The binder covered a mostly helical patch on the archaeal UPF0235 protein HA254_00105. There, a hydrophobic surface formed by two helices lay beside an exposed glutamate, a short loop and the start of the chain.

Target sequence: MVIDSQNAELDLEIIANSREFGIAGFNPWTNALRVKVKAKPLKGEANREILNGLAEIFGRKTEIIRGEKNRKKRILVKGISWPELKKLIQAIQKT

Starting binder, a nanobody: QVQLVESGGGLVQPGRSLRLSCAASGYTFRIFYMAWYRQAPGKQRELVASIYVDAIISYADSVKGRFTISRDNGKNTVYLQMNSLKPEDTAVYYCNVGGDKYWGQGTQVTVSS

Co-folded model of the target and the binder:
Amino acid sequence: MVIDSQNAELDLEIIANSREFGIAGFNPWTNALRVKVKAKPLKGEANREILNGLAEIFGRKTEIIRGEKNRKKRILVKGISWPELKKLIQAIQKT
Amino acid sequence: QVQLVESGGGLVQPGRSLRLSCAASGYTFRIFYMAWYRQAPGKQRELVASIYVDAIISYADSVKGRFTISRDNGKNTVYLQMNSLKPEDTAVYYCNVGGDKYWGQGTQVTVSS
């Protein structure tokens, strides 16, 4: 477990009703991560899918801090600074 | 359901090598973060090595230069090559994916004369 006293905030744009969970891209103008989810929008299932999936991808706990019922959300990614989180996002983009 | 299958642990003499493997199955999307942790008797579990995709690698100071983490993305398998083993490396080694969500059952590594 990596323990860092810093946490990072990350904006999300949610694409609901997809065939699979995944990262759909990163918007460099808004610094928002586009995330596909299988669940329907504005339901607790979608938020759980988002948080569980991104925590697995980043290897760090996540929680929603804004936009719980909105397709545009902000999450907290624990134990990582923004510059380091951006490096992880960039690595995802190159795959 | 996600399964982590570990192998490669054992009893070895100091100075020898072991190679640990952990294969992940049942994951519904690509695994980006994979790690090895260890826990010695009476100690807290500690990160040994981590690999993000195949580009961002980190090691505990105590193993730098002796251990090498790698992965095979096609097999969702992570490896730990442990060279120049010391008695202090004795521990149960755990495979980890998905942060603190998925853990293997652990494999014992014992380094003793």
């Amino acid at each position: 477990m990596v323990i860092d006293s810093q946490n990072a905030e990350l904006d999300l744009e949610i694409i609901a009703n997809s065939r699979e969970f995944g990262i759909a891209g990163f918007n460099p103008w808004t610094n928002a991560l586009r995330v596909k989810v299988k669940a329907k929008p504005l339901k607790g299932e979608a938020n759980r899918e988002i948080l569980n999936g991104l925590a697995e991808i980043f290897g760090r706990k996540t929680e929603i801090i804004r936009g719980e019922k909105n397709r545009k959300k902000r999450i907290l990614v624990k134990g990582i600074s923004w510059p380091e989180l951006k490096k992880l996002i960039q690595a995802i983009q190159k795959t | 359901q996600v399964q982590l299958v570990e192998s490669g642990g054992g009893l070895v003499q100091p100075g020898r090598s072991l190679r640990l493997s952990c294969a992940a199955s049942g994951y519904t999307f690509r695994i980006f973060y994979m790690a090895w942790y260890r826990q010695a008797p009476g100690k807290q579990r500690e990160l040994v090595a981590s690999i993000y995709v195949d580009a961002i690698i980190s090691y505990a100071d105590s193993v730098k230069g002796r251990f090498t983490i790698s992965r095979d993305n096609g097999k969702n398998t992570v490896y730990l090559q442990m060279n120049s083993l010391k008695p202090e490396d004795t521990a149960v080694y755990y495979c980890n994916v998905g942060g603190d969500k998925y853990w293997g059952q652990g494999t014992q590594v014992t380094v003793s004369s």

All structures and outcomes here came from computation, and no affinity was measured. Residues are numbered sequentially along each chain, without an antibody numbering scheme. Every change was made in the binder, and each variant was compared with the template, the best design up to that point.

## Variant 1

Phenylalanine 32 to methionine in CDR1 was paired with aspartate 54 to glycine in CDR2. Phe32 had rested against target Ile57 and Ile92, while Asp54 had no lasting contact. The pair was predicted to be damaging. No reliable binding arrangement emerged, so the cause was uncertain, and the template stayed.

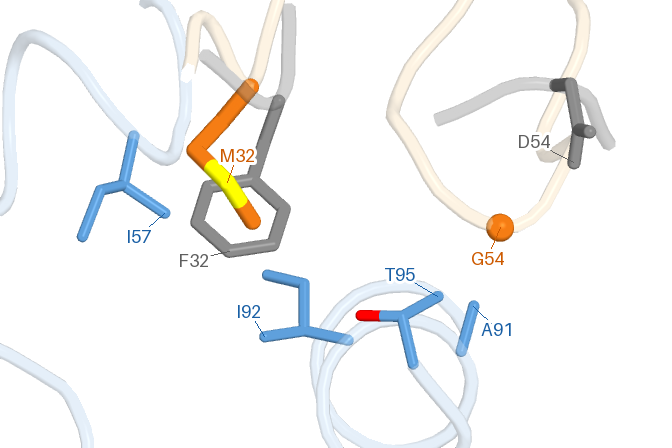
Phenylalanine 32 to methionine and aspartate 54 to glycine near target Ile57, Ala91, Ile92 and Thr95, with old side chains gray, new ones orange and target residues blue. These views use one predicted model apiece and draw its polar contacts as dashes; some don't hold up in repeat predictions, and the text doesn't count them.

## Variant 2

The changes were phenylalanine 29 to glutamine, arginine 30 to aspartate, phenylalanine 32 to leucine and, in CDR3, glycine 98 to aspartate. Phe29 had touched target Phe21, Gly53, Glu56 and Ile57, and Phe32 target Ile57 and Ile92. Arg30 had hydrogen-bonded to target Thr95, and Gly98 had grazed target Ala55, Glu56 and Gly59.

Predicted affinity fell, and the binder could not be placed reliably. Removing aromatic rings while putting a negative charge near target Glu56 may have hurt.

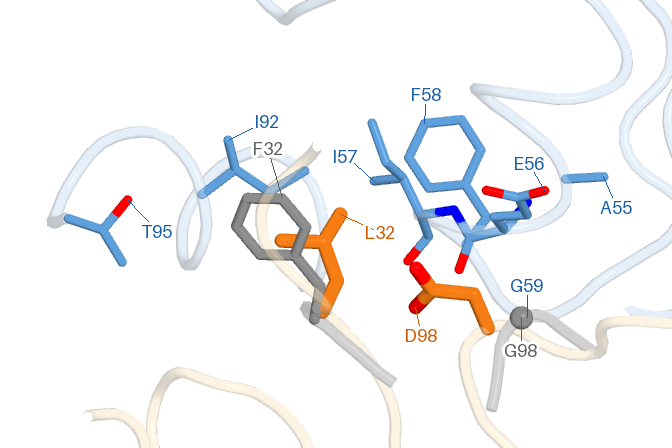
Phenylalanine 32 to leucine and glycine 98 to aspartate, overlaid on the template's pose near target Glu56, Ile57, Gly59 and Ile92.

## Variant 3

Isoleucine 31 to arginine, at a CDR1 position without stable contacts, accompanied phenylalanine 32 to methionine, at the ring touching target Ile57 and Ile92. This was computed to be unfavorable. With the complex again uncertain, neither change could be singled out.

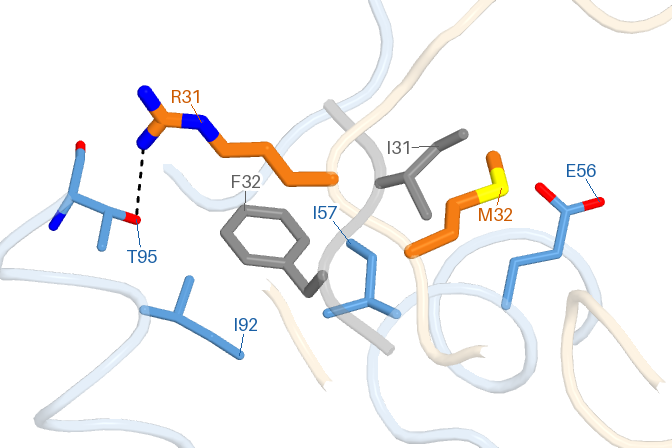
Phenylalanine 32 to methionine and isoleucine 31 to arginine near target Glu56, Ile57, Ile92 and Thr95.

## Variant 4

Isoleucine 31 to arginine and phenylalanine 32 to methionine were joined by isoleucine 56 to leucine. The binder's Ile56, in CDR2, had lain against target Lys87 and Leu88. The variant was predicted to bind more weakly than the template and had no dependable placement, so adding leucine had not rescued the other two changes.

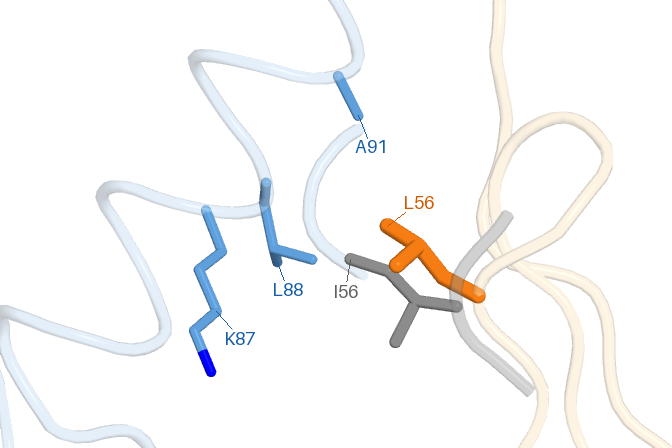
Isoleucine 56 to leucine, overlaid on the template's pose near target Lys87, Leu88 and Ala91.

## Variant 5

Phenylalanine 29 to tyrosine and phenylalanine 32 to methionine altered the rings flanking target Ile57. Tyrosine 52 to arginine replaced a CDR2 ring that had covered target Leu88, Ala91 and Ile92. Together they were predicted to be damaging. The geometry was unresolved, though a charged arginine would plausibly suit that hydrophobic patch poorly.

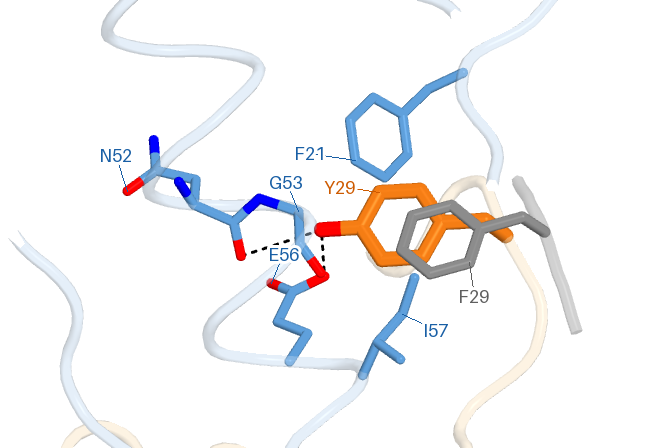
Phenylalanine 29 to tyrosine near target Phe21, Gly53, Glu56 and Ile57.

## Variant 6

Isoleucine 31 to arginine, aspartate 54 to glycine and serine 58 to tyrosine all replaced residues without persistent target contacts. Predicted affinity fell. No trustworthy complex was obtained, and the old contacts offered no explanation. The starting design remained the template.

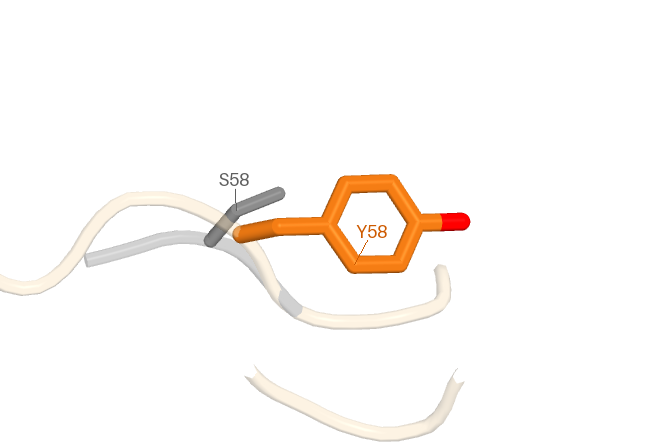
Serine 58 to tyrosine, overlaid on the template's pose, with no target residue close enough to draw.

## Variant 7

This variant combined tyrosine 27 to arginine, isoleucine 31 to threonine, phenylalanine 32 to methionine and aspartate 54 to glycine. Tyr27, in CDR1, had touched and hydrogen-bonded to target Glu56, and Phe32 had met target Ile57 and Ile92. The other two had no regular partners.

The set was computed to be favorable and became the template. The binder shifted, with Arg27 forming a salt bridge to target Glu56 and Met32 lying against that glutamate. Thr31 brushed target Ile57, and Gly54 brushed target Ala91 and Thr95. Binder Tyr33 gained a backbone-to-backbone hydrogen bond with target Glu56, Tyr52 a hydrogen bond to target Arg60, and Val53 contact with target Ile92. Meanwhile, binder Phe29 left target Glu56, Tyr52 left target Ala91, and Arg30 lost its bond to target Thr95.

Variant 1 had shared the changes at 32 and 54, so Arg27, Thr31 or both made the difference, perhaps through charge pairing that supported the new position.

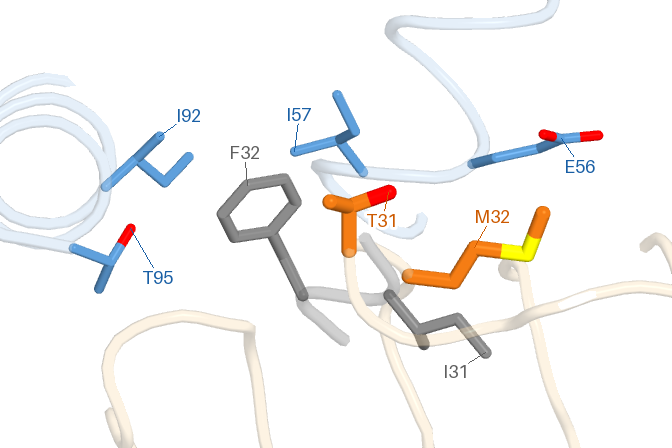
Phenylalanine 32 to methionine and isoleucine 31 to threonine near target Glu56, Ile57, Ile92 and Thr95.

## Variant 8

Threonine 28 to serine in CDR1 and isoleucine 57 to threonine in CDR2 involved binder residues that had not engaged the target consistently. The variant was predicted to bind more tightly, and both changes were carried forward. Neither new residue made a lasting contact, leaving the gain unexplained.

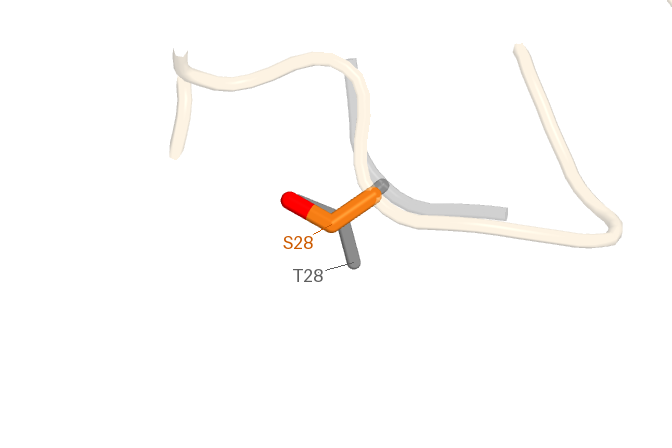
Threonine 28 to serine, with no target residue close enough to draw.

## Variant 9

Threonine 31 to phenylalanine and tyrosine 33 to methionine in CDR1 came with aspartate 100 to glutamate and lysine 101 to asparagine in CDR3. Thr31 had grazed target Ile57, and Tyr33 had touched target Phe58 and Gly59 alongside its backbone bond. Asp100 and Lys101 had formed salt bridges with target Lys61 and Glu56, respectively.

Predicted affinity fell sharply. Glu100 kept its salt bridge and Phe31 made only glancing contacts, but Asn101 offered target Glu56 just a hydrogen bond. Met33 retained the backbone bond, yet both it and binder Tyr52 lost target Phe58. The missing positive charge and thinner aromatic packing were likely contributors.

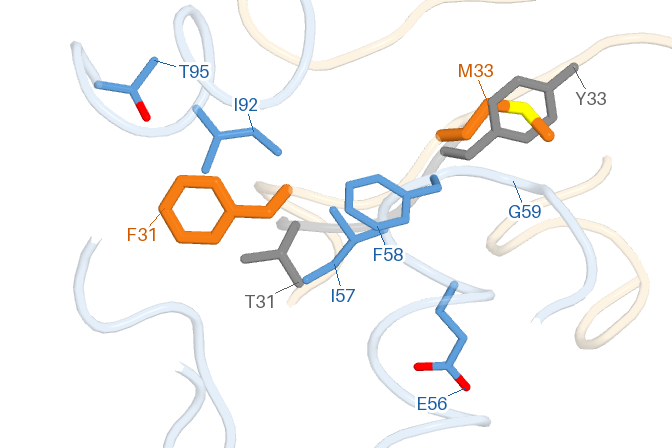
Tyrosine 33 to methionine and threonine 31 to phenylalanine near target Glu56, Ile57, Phe58 and Gly59.

## Variant 10

Methionine 34 to lysine, at a CDR1 position without regular contacts, was paired with isoleucine 56 to leucine. Binder Ile56 had by then been resting on target Leu88 and Ala91. The pair was predicted to be advantageous and entered the template. Leu56 met target Lys87 and Leu88, while Lys34 found no stable partner. Leucine's branching may have fitted the helix better in the shifted pose, but its effect was not isolated.

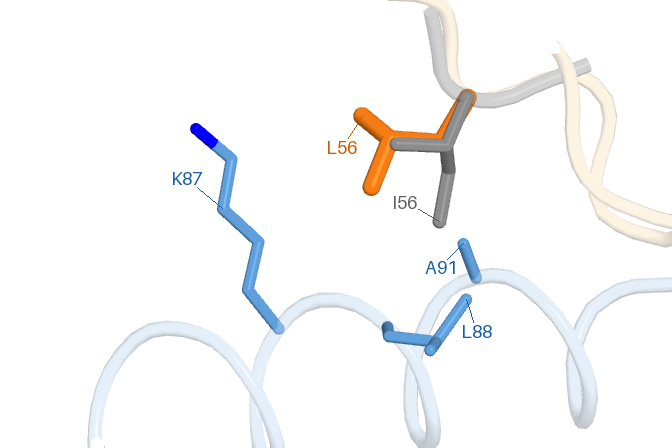
Isoleucine 56 to leucine near target Lys87, Leu88 and Ala91.

## Variant 11

Serine 58 to threonine and glycine 98 to arginine replaced residues that had lightly touched the target, the first at Met1 and the second at Ala55 and Glu56. The result was computed to be unfavorable. Thr58 had no steady partner. Arg98 lay against target Ala55 and formed a salt bridge with target Glu56, but binder Lys101 lost its own hold on that glutamate. The arginine apparently displaced an existing interaction.

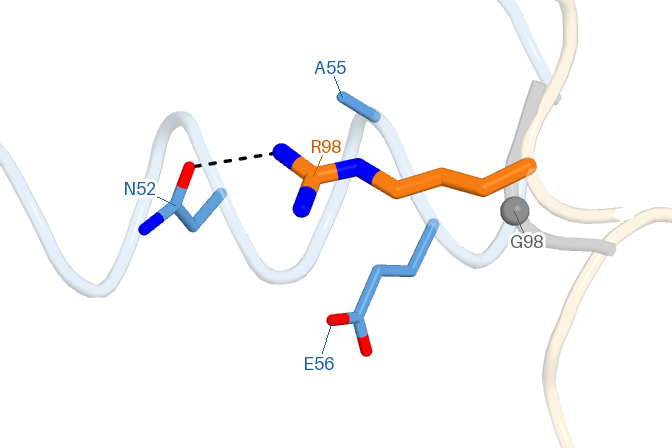
Glycine 98 to arginine near target Asn52, Ala55 and Glu56.

## Variant 12

The changes were threonine 31 to arginine, methionine 32 to tyrosine and glycine 54 to phenylalanine. Thr31 had skimmed target Ile57, Met32 had leaned on target Glu56, and Gly54 had skimmed target Ala91, Ile92 and Thr95.

Weaker binding was predicted. Arg31 formed a salt bridge and Tyr32 a hydrogen bond with target Glu56, while Phe54 spread over its predecessor's partners and target Ile23. Binder Tyr52 gained a hydrogen bond to target Glu84. However, binder Arg27 lost its salt bridge and Val53 left target Ile92, suggesting that the larger side chains crowded out their neighbors.

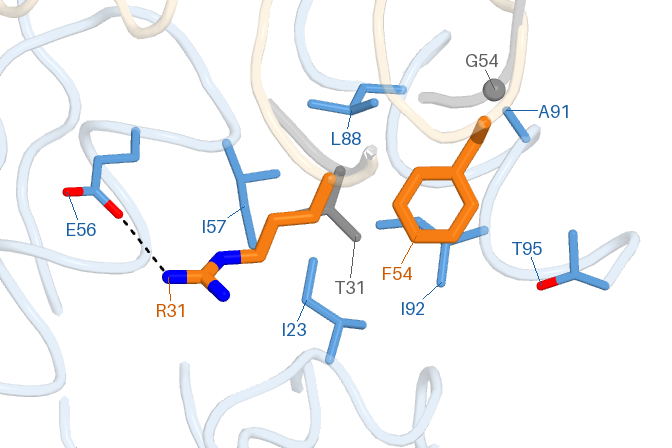
Glycine 54 to phenylalanine and threonine 31 to arginine near target Ile23, Glu56, Ile57, Ala91 and Ile92.

## Variant 13

Serine 50 to asparagine in CDR2 accompanied glycine 99 to asparagine in CDR3. Ser50 had no sustained contact, and Gly99 had just reached target Gly59. The pair was predicted to be severely damaging. Asn50 remained without a partner, while Asn99 pressed against target Gly59 and Arg60. The loop may have needed glycine's small size or flexibility, though the contacts did not explain so large a drop.

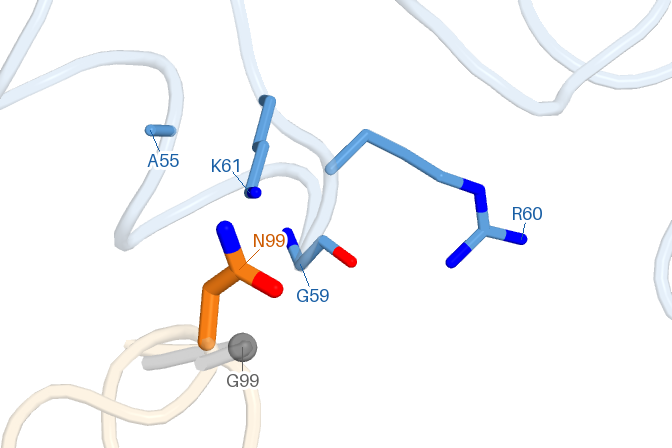
Glycine 99 to asparagine near target Ala55, Gly59, Arg60 and Lys61.

## Variant 14

Phenylalanine 29 to isoleucine, glycine 54 to alanine and serine 58 to tyrosine were made together. Phe29 no longer had a consistent contact, Gly54 had skirted target Ala91, Ile92 and Thr95, and Ser58 had grazed target Met1.

Predicted affinity rose, and this became the template. Ile29 remained unengaged, Ala54 settled against target Ala91 and Ile92, and Tyr58 against target Val2. In the binder's framework, Tyr37 gained a hydrogen bond to the backbone of target Met1, and Leu47 reached target Val2. A snug methyl group and a better grip on the target's N-terminus may both have helped.

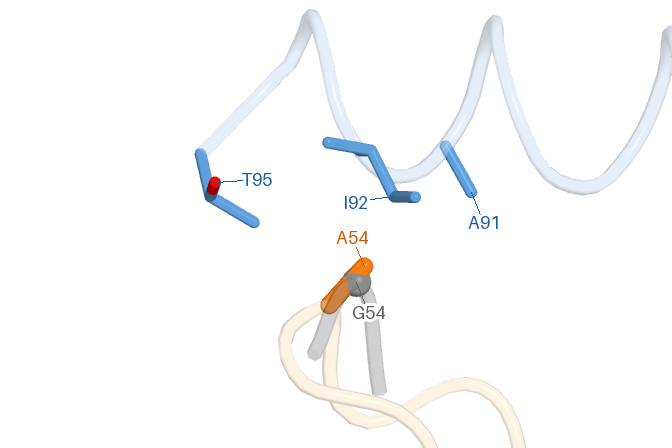
Glycine 54 to alanine near target Ala91, Ile92 and Thr95.

## Variant 15

Tyrosine 33 to valine was paired with alanine 54 to valine. Tyr33 had touched target Gly59 and bonded to target Glu56 through the backbone, and Ala54 had sat against target Ala91 and Ile92.

The variant was predicted to bind far more weakly. Val33 kept the backbone bond but traded target Gly59 for Met1, and Val54 additionally reached target Thr95. Binder Leu47, Tyr52 and Leu56 lost their links to target Val2, Arg60 and Leu88, respectively. Losing the ring, adding bulk at 54, or both probably unsettled the wider interface.

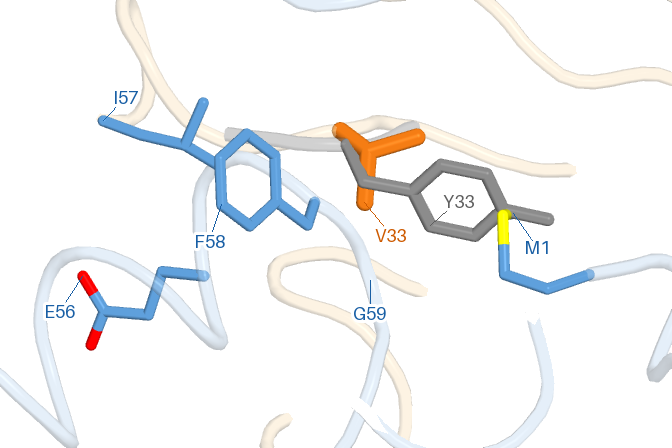
Tyrosine 33 to valine near target Met1, Glu56, Phe58 and Gly59.

## Variant 16

Threonine 31 to asparagine, glycine 98 to methionine and aspartate 100 to valine replaced residues with only light contacts. On the target, these had been Glu56 and Ile57 for Thr31, Ala55 and Glu56 for Gly98, and Met1 and Lys61 for Asp100. The combination was computed to be strongly unfavorable, and no credible complex was found. As with the other replacements of Gly98, lack of room was a possible cause.

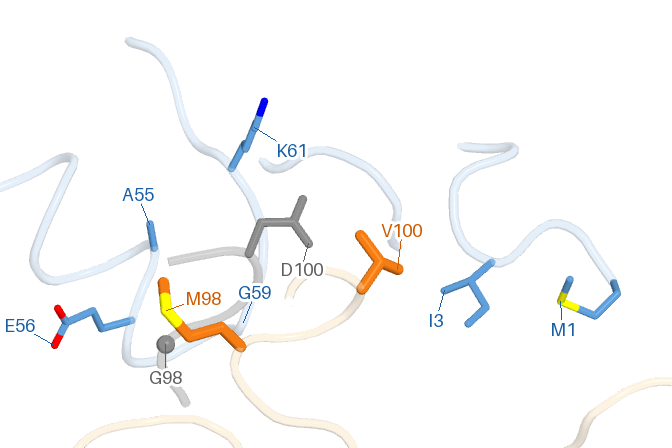
Glycine 98 to methionine and aspartate 100 to valine near target Met1, Ala55, Glu56 and Lys61.

## The resulting design

The best design was variant 14, which also carried the changes of variants 7, 8 and 10. It was predicted to bind far more tightly than the starting nanobody, with a confidently modelled interface.

Final sequence: QVQLVESGGGLVQPGRSLRLSCAASGRSIRTMYKAWYRQAPGKQRELVASIYVAALTYYADSVKGRFTISRDNGKNTVYLQMNSLKPEDTAVYYCNVGGDKYWGQGTQVTVSS

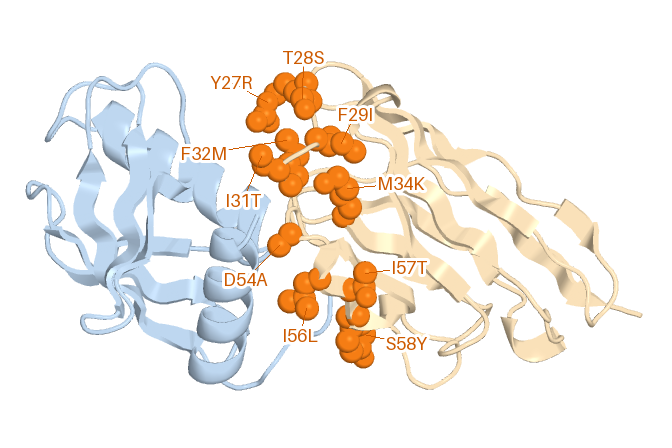
The final complex, with the target pale blue, the binder pale orange and side chains that differ from the start as orange spheres.

## What the target wants

The predictions favored surrounding target Glu56 with positive charges from binder Arg27 and Lys101, packing from Met32, and a backbone hydrogen bond from Tyr33. Target Phe58, Leu88, Ala91 and Ile92 suited the nonpolar surfaces of binder Tyr52, Val53, Ala54 and Leu56, with Tyr52 also bonding to target Arg60. Binder Tyr37, Leu47 and Tyr58 supplied aromatic and aliphatic cover for target Met1 and Val2.

The predictions disfavored variants that replaced binder Tyr33, Gly98 or Gly99, put valine or phenylalanine at 54, or added arginines competing for target Glu56. Since these changes always came with others, they were clues only. Overall, the models favored modest side chains that added contacts while leaving their neighbors' interactions intact.